# Designing a nanobody against ribosomal protein L10

The target was 50S ribosomal protein L10 from Bacteroidales, possibly a single domain of it: MAEFKLDGRMKVKSLKENFKKNFGATLRVYKSVSCRGAMADDDSTLASLRAEGYKGGELVVGGNLRVGNFEKKIAELYGIGVQVANADNSKLADDKITLVAAGK

The starting nanobody, numbered sequentially rather than by an antibody scheme: QWQLVESGGGLVQAGGSLRLSCTASGFTVSTYTMGWYRQTAGNEREWVAAIKSSGWTIYADSVKGRFTISRDNAKNTVYLQMNSLKPEDTAVYYCAAEDPSRPAGDSEYLYWGQGTPVTVSS

Co-folded model of the target and the binder:
């Protein structure tokens, strides 16, 4: 089963690359949990994006995790928003499918 | 043709409650991210709350603990229960549906209703 670990030292670019390599899906990273407005810079670390009052930390991201649960875990740890899109980044994945299903 | 129709707005005293409704046609609310926004005169629309297709709910800090977003899939309707209302909650409230087919980085992912005005008097 495909998986990887993230933490606050990971850059947004590396997170996106690991996500694509393991699941085939595209990850969009925003500064706000609303997923509106500014997207995060690729050179930013997750720790630098972490909203005040959030602990950050590690997360093991496995391919059987649901899209919605992954998005929720990131929001809870870092206070930022993410969206999962299909492989060519043309359409958002349904929250109820798995990360590996989103990539197919 | 996607349509969203908001209702339930009105005048309410500070400390009171209102429940807003948003009935959709042309699509199924449970398969999209649905949200509530509000706007005061001369300002940009402000995000208030969202409910994801999975049922996960998210709130702006200014309304956490006071507002609850929910949905009734049989009625194809999204609700915003607003409790402990304050004069600063006065706005036109808009329901919105996120368009999953918009390109990344486009902040205009949303289809909008026409809005329902809410006035909270002191």
């Amino acid at each position: 089963m495909a998986e990887f670990k993230l933490d606050g030292r990971m850059k947004v670019k590396s997170l996106k690359e690991n996500f694509k390599k393991n699941f085939g899906a595209t990850l969009r990273v925003y500064k706000s949990v609303s997923c509106r407005g500014a997207m995060a810079d690729d050179d930013s670390t997750l720790a630098s994006l972490r909203a005040e009052g959030y602990k950050g930390g590690e997360l093991v991201v496995g391919g059987n995790l649901r899209v919605g649960n992954f998005e929720k875990k990131i929001a809870e740890l870092y206070g930022i928003g993410v969206q999962v899109a299909n492989a060519d980044n043309s359409k958002l994945a349904d929250d109820k499918i798995t990360l590996v299903a989103a990539g197919k | 043709q996607w349509q969203l129709v908001e209702s339930g707005g009105g005048l309410v005293q500070a400390g009171g409650s209102l429940r807003l409704s948003c009935t959709a046609s042309g699509f199924t609310v449970s398969t999209y991210t649905m949200g509530w926004y509000r706007q005061t005169a001369g300002n940009e629309r402000e995000w208030v709350a969202a409910i994801k297709s999975s049922g996960w709910t998210i709130y702006a800090d200014s309304v956490k603990g006071r507002f609850t977003i929910s949905r009734d899939n049989a009625k194809n309707t999204v609700y915003l229960q607003m409790n402990s209302l304050k004069p600063e909650d006065t706005a036109v409230y808009y329901c919105a549906a996120e368009d999953p087919s918009r390109p990344a980085g486009d902040s205009e992912y949303l289809y909008w209703g026409q809005g329902t005005p809410v006035t909270v008097s002191s």

All structures and binding changes here were predicted by a computer model, not measured.

Step 1. S53E+W56F changed the binder's CDR2 loop, where Ser53 hydrogen-bonded to target Asp94 and Trp56 lay against Glu71, Lys72 and Ala75 of a target helix. Computed binding went down, and the starting design remained the running best. Glu53 sat near the like-charged target Asp95, while Phe56 kept only the Lys72 contact. Repulsion and reduced helix coverage may both have hurt.

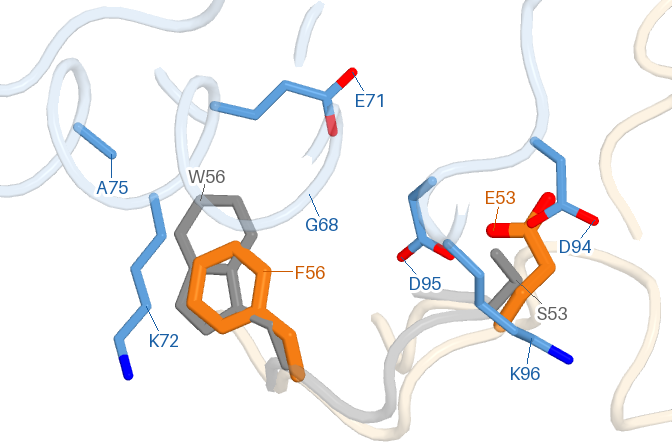
S53E+W56F by target Glu71, Lys72, Asp94 and Asp95, with old side chains gray, new ones orange and target residues blue. Only one of the repeated predictions is pictured each time, with dashes for its possible hydrogen bonds; the description keeps to bonds found in a majority of the models.

Step 2. S53G+R102K removed the serine bonded to target Asp94 and replaced a CDR3 arginine that grazed target Arg28. The calculation disfavored the pair. Gly53 made a backbone hydrogen bond to target Asp95 instead, Lys102 stayed peripheral, and CDR3 lost some packing against target Lys91 and Leu92. The new bond apparently could not cover the losses.

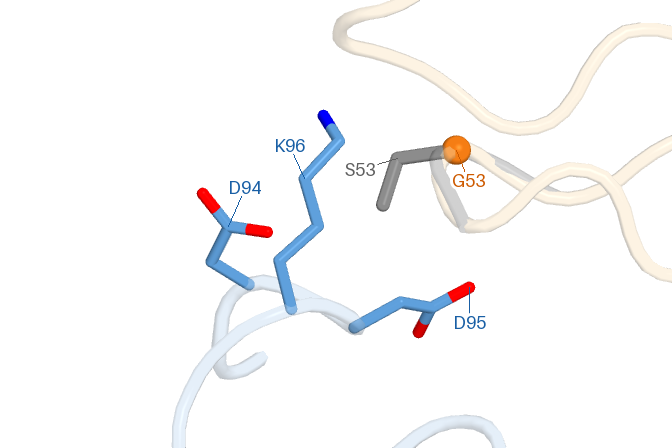
S53G beside target Asp94, Asp95 and Lys96.

Step 3. S54G+W56S altered binder Ser54, which brushed target Asp95 and Lys96, along with the helix-facing Trp56. Computed binding fell sharply. The nanobody could no longer be placed reliably, plausibly because serine offers little of tryptophan's broad surface and glycine loosens a loop.

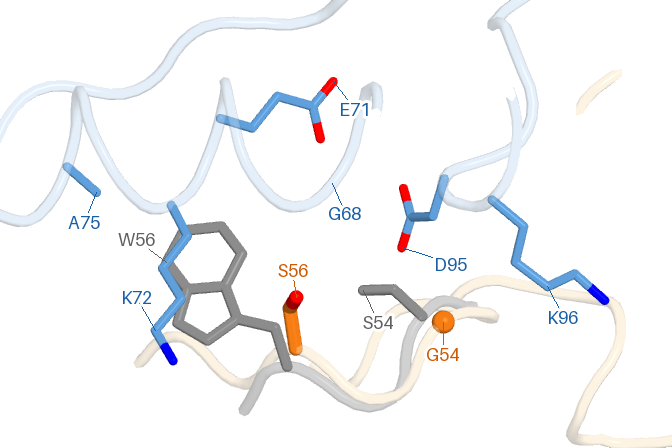
S54G+W56S with target Glu71, Lys72, Ala75 and Asp95.

Step 4. In R102K+Y109H, the old arginine only skimmed target Arg28, and the tyrosine had no consistent partner. The variant came out behind in the prediction. His109 gained a hydrogen bond to target Arg36, and binder Ser53 bonded to target Asp95, but binder Pro100 lost its packing against target Lys91. These contacts did not clearly explain the decline.

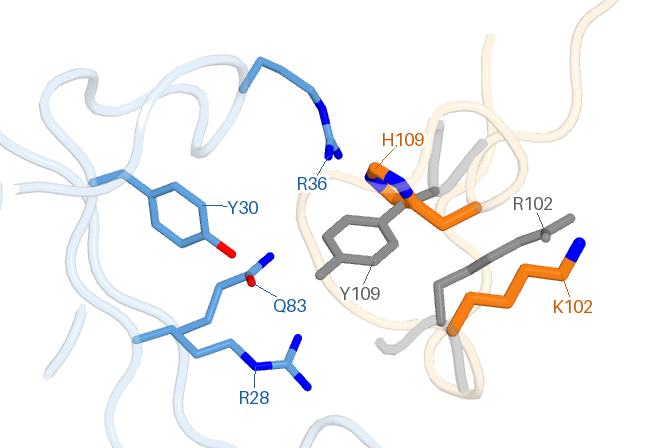
R102K+Y109H near target Arg28, Tyr30, Arg36 and Gln83.

Step 5. S53R+P100K replaced the partner of target Asp94 and a proline that nestled against target Lys91 and Leu92, bonding backbone to backbone with the latter. This was predicted to diminish binding greatly. No dependable binding geometry emerged. Lysine may have cost CDR3 its rigidity while bringing positive charge toward Lys91, and arginine may have been too bulky at 53.

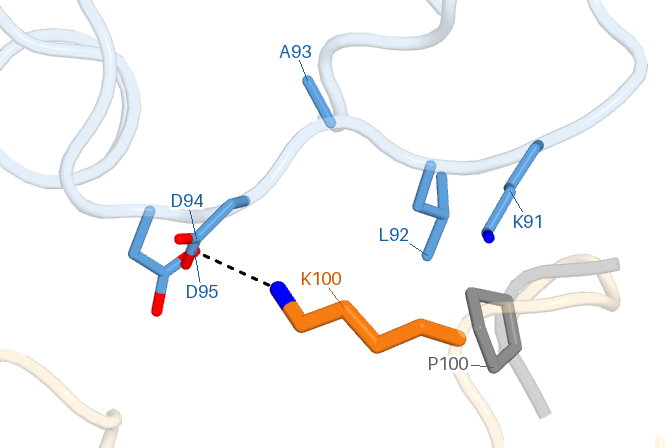
P100K alongside the target stretch from Lys91 to Asp95.

Step 6. S101M+S107T changed two CDR3 serines: Ser101 lightly touched target Ser90 and Lys91, and Ser107 had a backbone hydrogen bond to target Arg36. Computed binding held about level, so the starting design stayed. Met101 rested against Lys91, whereas Thr107 lost the hydrogen bond. Binder Arg102 bonded to the backbone of target Cys35 but approached the positive Arg36. Gains and losses may have cancelled.

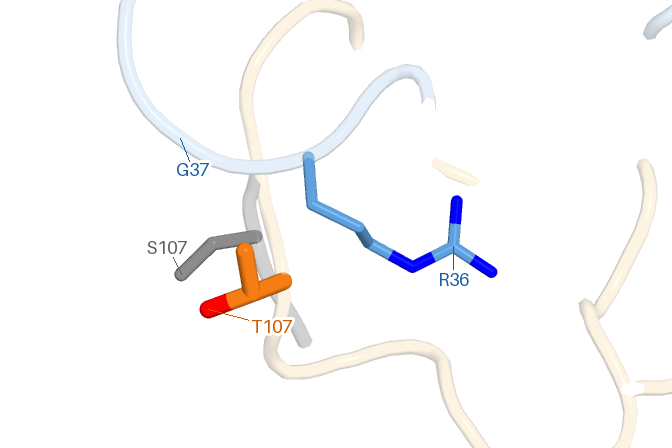
S107T next to target Arg36 and Gly37.

Step 7. W56E+I58L swapped the tryptophan on the target helix and an isoleucine resting on target Val33. The calculation strongly disfavored it, leaving the nanobody's position uncertain. An acid in place of an aromatic ring near target Glu71 seemed the likelier cause, although the leucine was never tested separately.

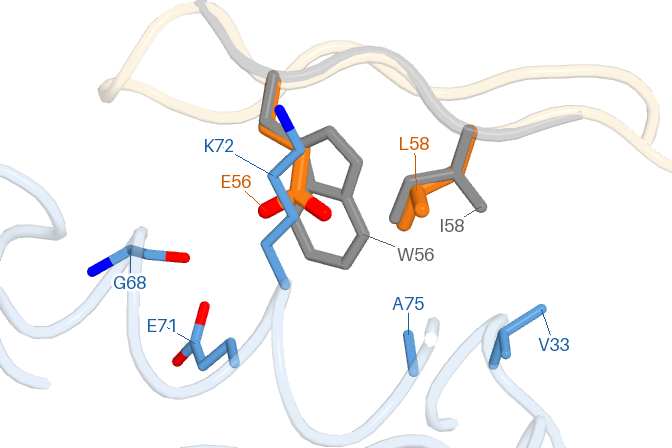
W56E+I58L laid onto the earlier design's pose, with target Val33, Glu71, Lys72 and Ala75.

Step 8. R102Q+D106E replaced the arginine grazing target Arg28 and an aspartate with no lasting contact. Computed binding went up, making this the running best. Gln102 formed a backbone hydrogen bond to Arg28, bonded to target Gln83 and packed against target Leu92, while Glu106 just reached target Arg36. The contacts pointed to glutamine, a neutral polar residue that probably suited this arginine-bearing surface better than arginine or lysine did.

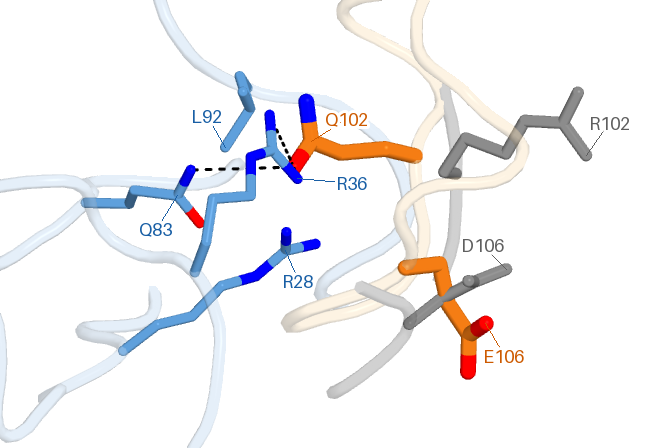
R102Q+D106E among target Arg28, Arg36, Gln83 and Leu92.

Step 9. W56F+E98W shrank the helix-facing ring and replaced binder Glu98, which now formed a salt bridge with target Arg36 and touched target Leu92. The pair came out far behind in the prediction. With no trustworthy complex to inspect, the lost charge pair, crowding at 98 and thinner helix packing were all possible causes.

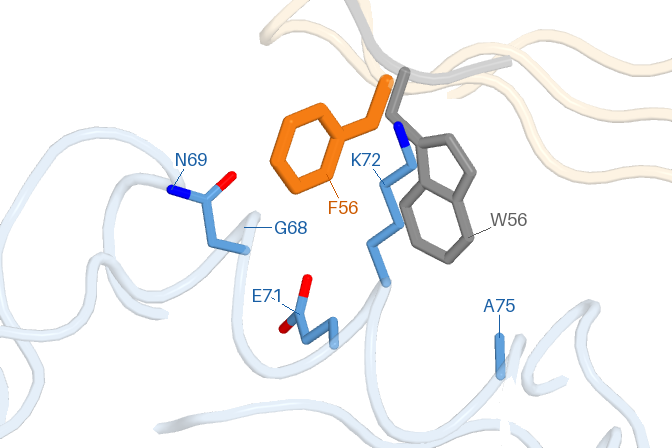
W56F facing target Gly68, Glu71, Lys72 and Ala75.

Step 10. S53A+A104D took away the hydroxyl by target Asp94 and changed an alanine tucked against target Arg28 and Met39. Computed binding dropped steeply. Ala53 lost the hydrogen bond, Asp104 bonded to target Asn89 rather than pairing with Arg28, and binder Gly105 lost its backbone bond to target Tyr30. The spot at 104 may have suited a methyl group better than a charge.

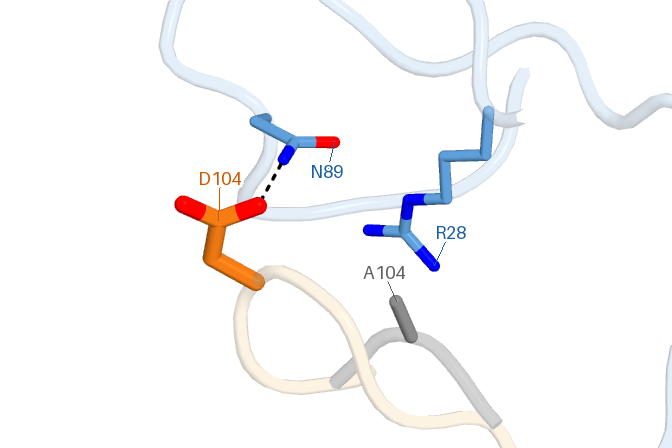
A104D with target Arg28 and Asn89, the old binder laid onto the new pose.

Step 11. S54R+E106D replaced a serine now hydrogen-bonded to target Asp95 and reverted the glutamate at the edge of target Arg36. A large loss of binding was predicted, and the model found no convincing arrangement. Arginine can pair with aspartate, but it may not have fitted here. The reversion could also have contributed.

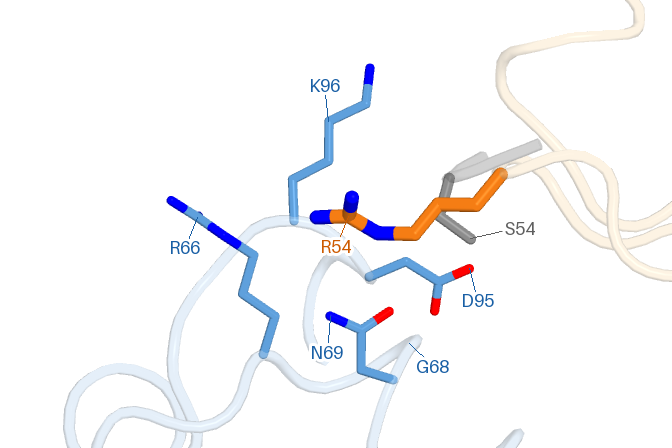
S54R near target Arg66, Asn69, Asp95 and Lys96.

Step 12. Y59L+S101Y changed binder Tyr59, which had no regular target contact, and the serine brushing target Ser90 and Lys91. The calculation favored this variant, and it became the running best. Tyr101 lay against Lys91, while Leu59 stayed off the interface. An aromatic ring can cover lysine's hydrocarbon stem, a plausible source of the gain. However, methionine had also packed there in step 6 without a net benefit, and an indirect effect of Leu59 remained possible.

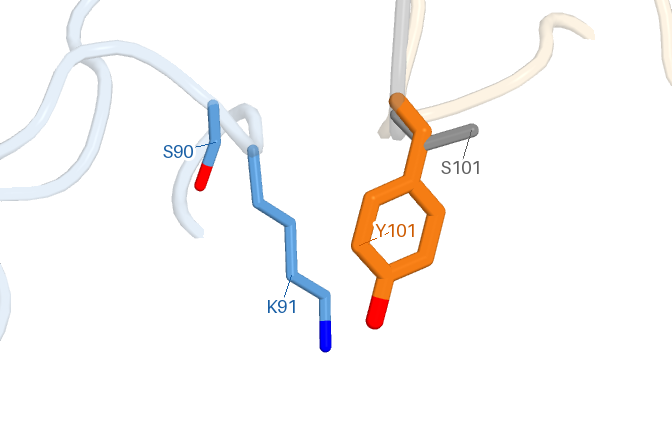
S101Y beside target Ser90 and Lys91.

Step 13. W56E+P100D put acids in place of the tryptophan covering the target helix and the proline whose backbone bonded to target Leu92. Computed binding plunged. The complex was too uncertain to read, but losing both a broad packing surface and a loop-stiffening residue was a reasonable explanation.

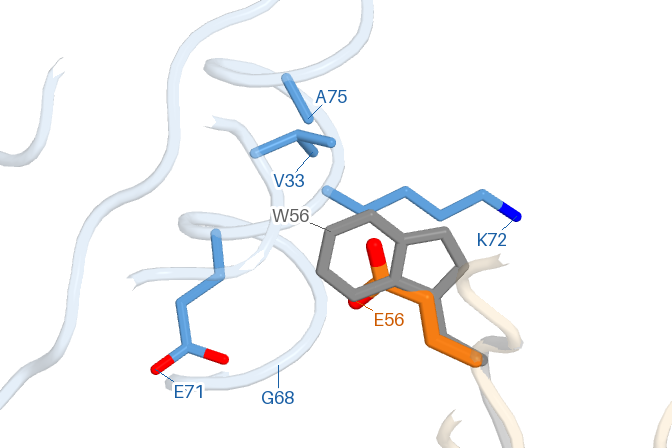
W56E laid onto the earlier design's pose, by target Glu71, Lys72 and Ala75.

Step 14. S30Q+E98R involved two glancing contacts: CDR1 Ser30 with target Lys96, and binder Glu98, by now, with target Gln83 and Leu92. The variant finished far behind in the prediction. Gln30 remained marginal, and Arg98 bonded to the backbone of target Ser34 and leaned on Leu92. Meanwhile, binder Trp47 lost its packing against target Arg36, as did binder Lys52 and Ser54 against target Asp95. Reversing a charge near Arg36 may have shifted the interface.

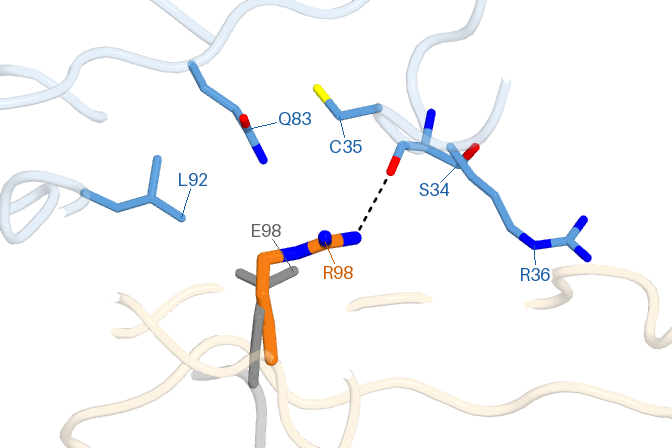
E98R with target Ser34, Arg36, Gln83 and Leu92.

Step 15. A104N+G105A enlarged the alanine against target Arg28 and Met39 and the glycine whose backbone bonded to target Tyr30. This was predicted to diminish binding. Asn104 found no stable partner, and Ala105 traded the Tyr30 bond for contact with Met39. Binder Gln102 also lost its bond to target Gln83, though new contacts formed elsewhere. This stretch of CDR3 probably needed very small residues to sit close.

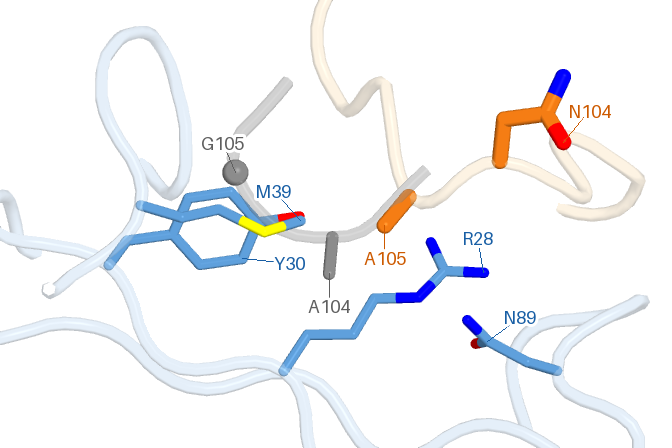
A104N+G105A with target Arg28, Tyr30 and Met39, the old binder laid onto the new pose.

Step 16. S53Y+S107T replaced the serine bonded to target Asp94 and another that now only skirted target Cys35 and Arg36. The calculation heavily disfavored the result. Tyr53 pressed against target Asp94 and Asp95 without the hydrogen bond, binder Lys52 lost its Asp95 packing, and Thr107 met Arg36. Because S107T had been part of a neutral pair in step 6, the tyrosine was the stronger suspect.

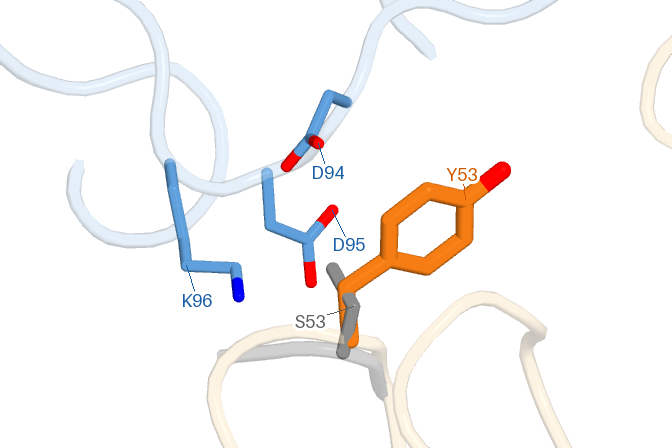
S53Y by target Asp94, Asp95 and Lys96.

Step 17. S30P+S107R changed serines in loose contact with the target, the first at Lys96 and the second at Cys35 and Arg36. Computed binding went down. Pro30 stayed at the margin, while Arg107 bonded to the backbones of target Ser34 and Cys35 but lay against Arg36. Repulsion may have outweighed those bonds, or proline may have strained CDR1.

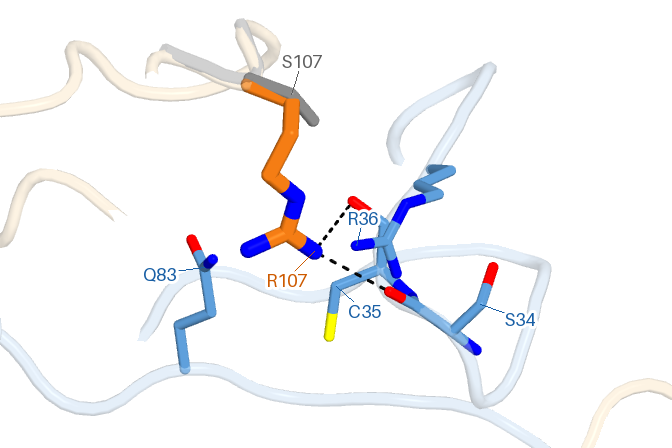
S107R near target Ser34, Cys35 and Arg36.

The best design overall came from step 12. It carried Y59L+S101Y+R102Q+D106E and came out far ahead of the start in the prediction, with a confidently modelled interface.

Its sequence: QWQLVESGGGLVQAGGSLRLSCTASGFTVSTYTMGWYRQTAGNEREWVAAIKSSGWTILADSVKGRFTISRDNAKNTVYLQMNSLKPEDTAVYYCAAEDPYQPAGESEYLYWGQGTPVTVSS

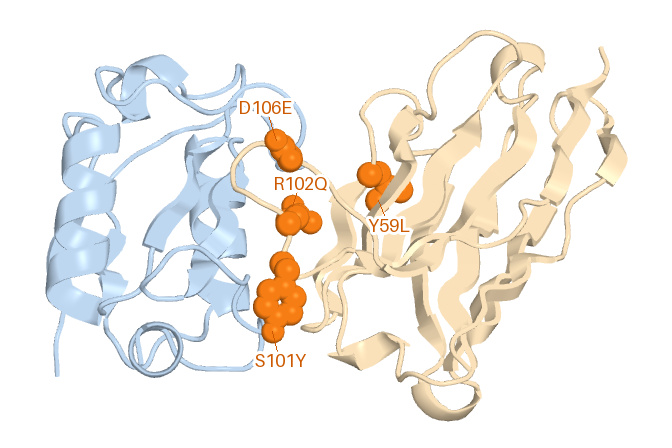
The whole final complex, with the target pale blue, the binder pale orange and side chains that differ from the start as orange spheres.

In CDR2, the predictions favored a large aromatic, Trp56, across the target helix, and small hydroxyl-bearing residues, Ser53 and Ser54, at target Asp94 and Asp95. Every variant that changed one of these fell behind, although mutations always came in pairs, so individual roles remained inferences. Binder Lys52 added a salt bridge to target Glu71, while binder Trp47 and Ile58 covered the target loop from Val33 to Arg36.

In CDR3, they favored Pro100 bonded to the backbone of target Leu92, an aromatic at 101 against target Lys91, and a neutral amide at 102 reaching target Arg28, Gln83 and Leu92. The tiny Ala104 and Gly105 fitted against target Arg28, Met39 and Tyr30. The calculation argued against shrinking binder Trp56, enlarging positions 53, 54, 104 or 105, putting a charge at 100, or replacing Glu98 with tryptophan or arginine. It also disfavored variants that brought new positive charge near target Arg36, even when they gained hydrogen bonds.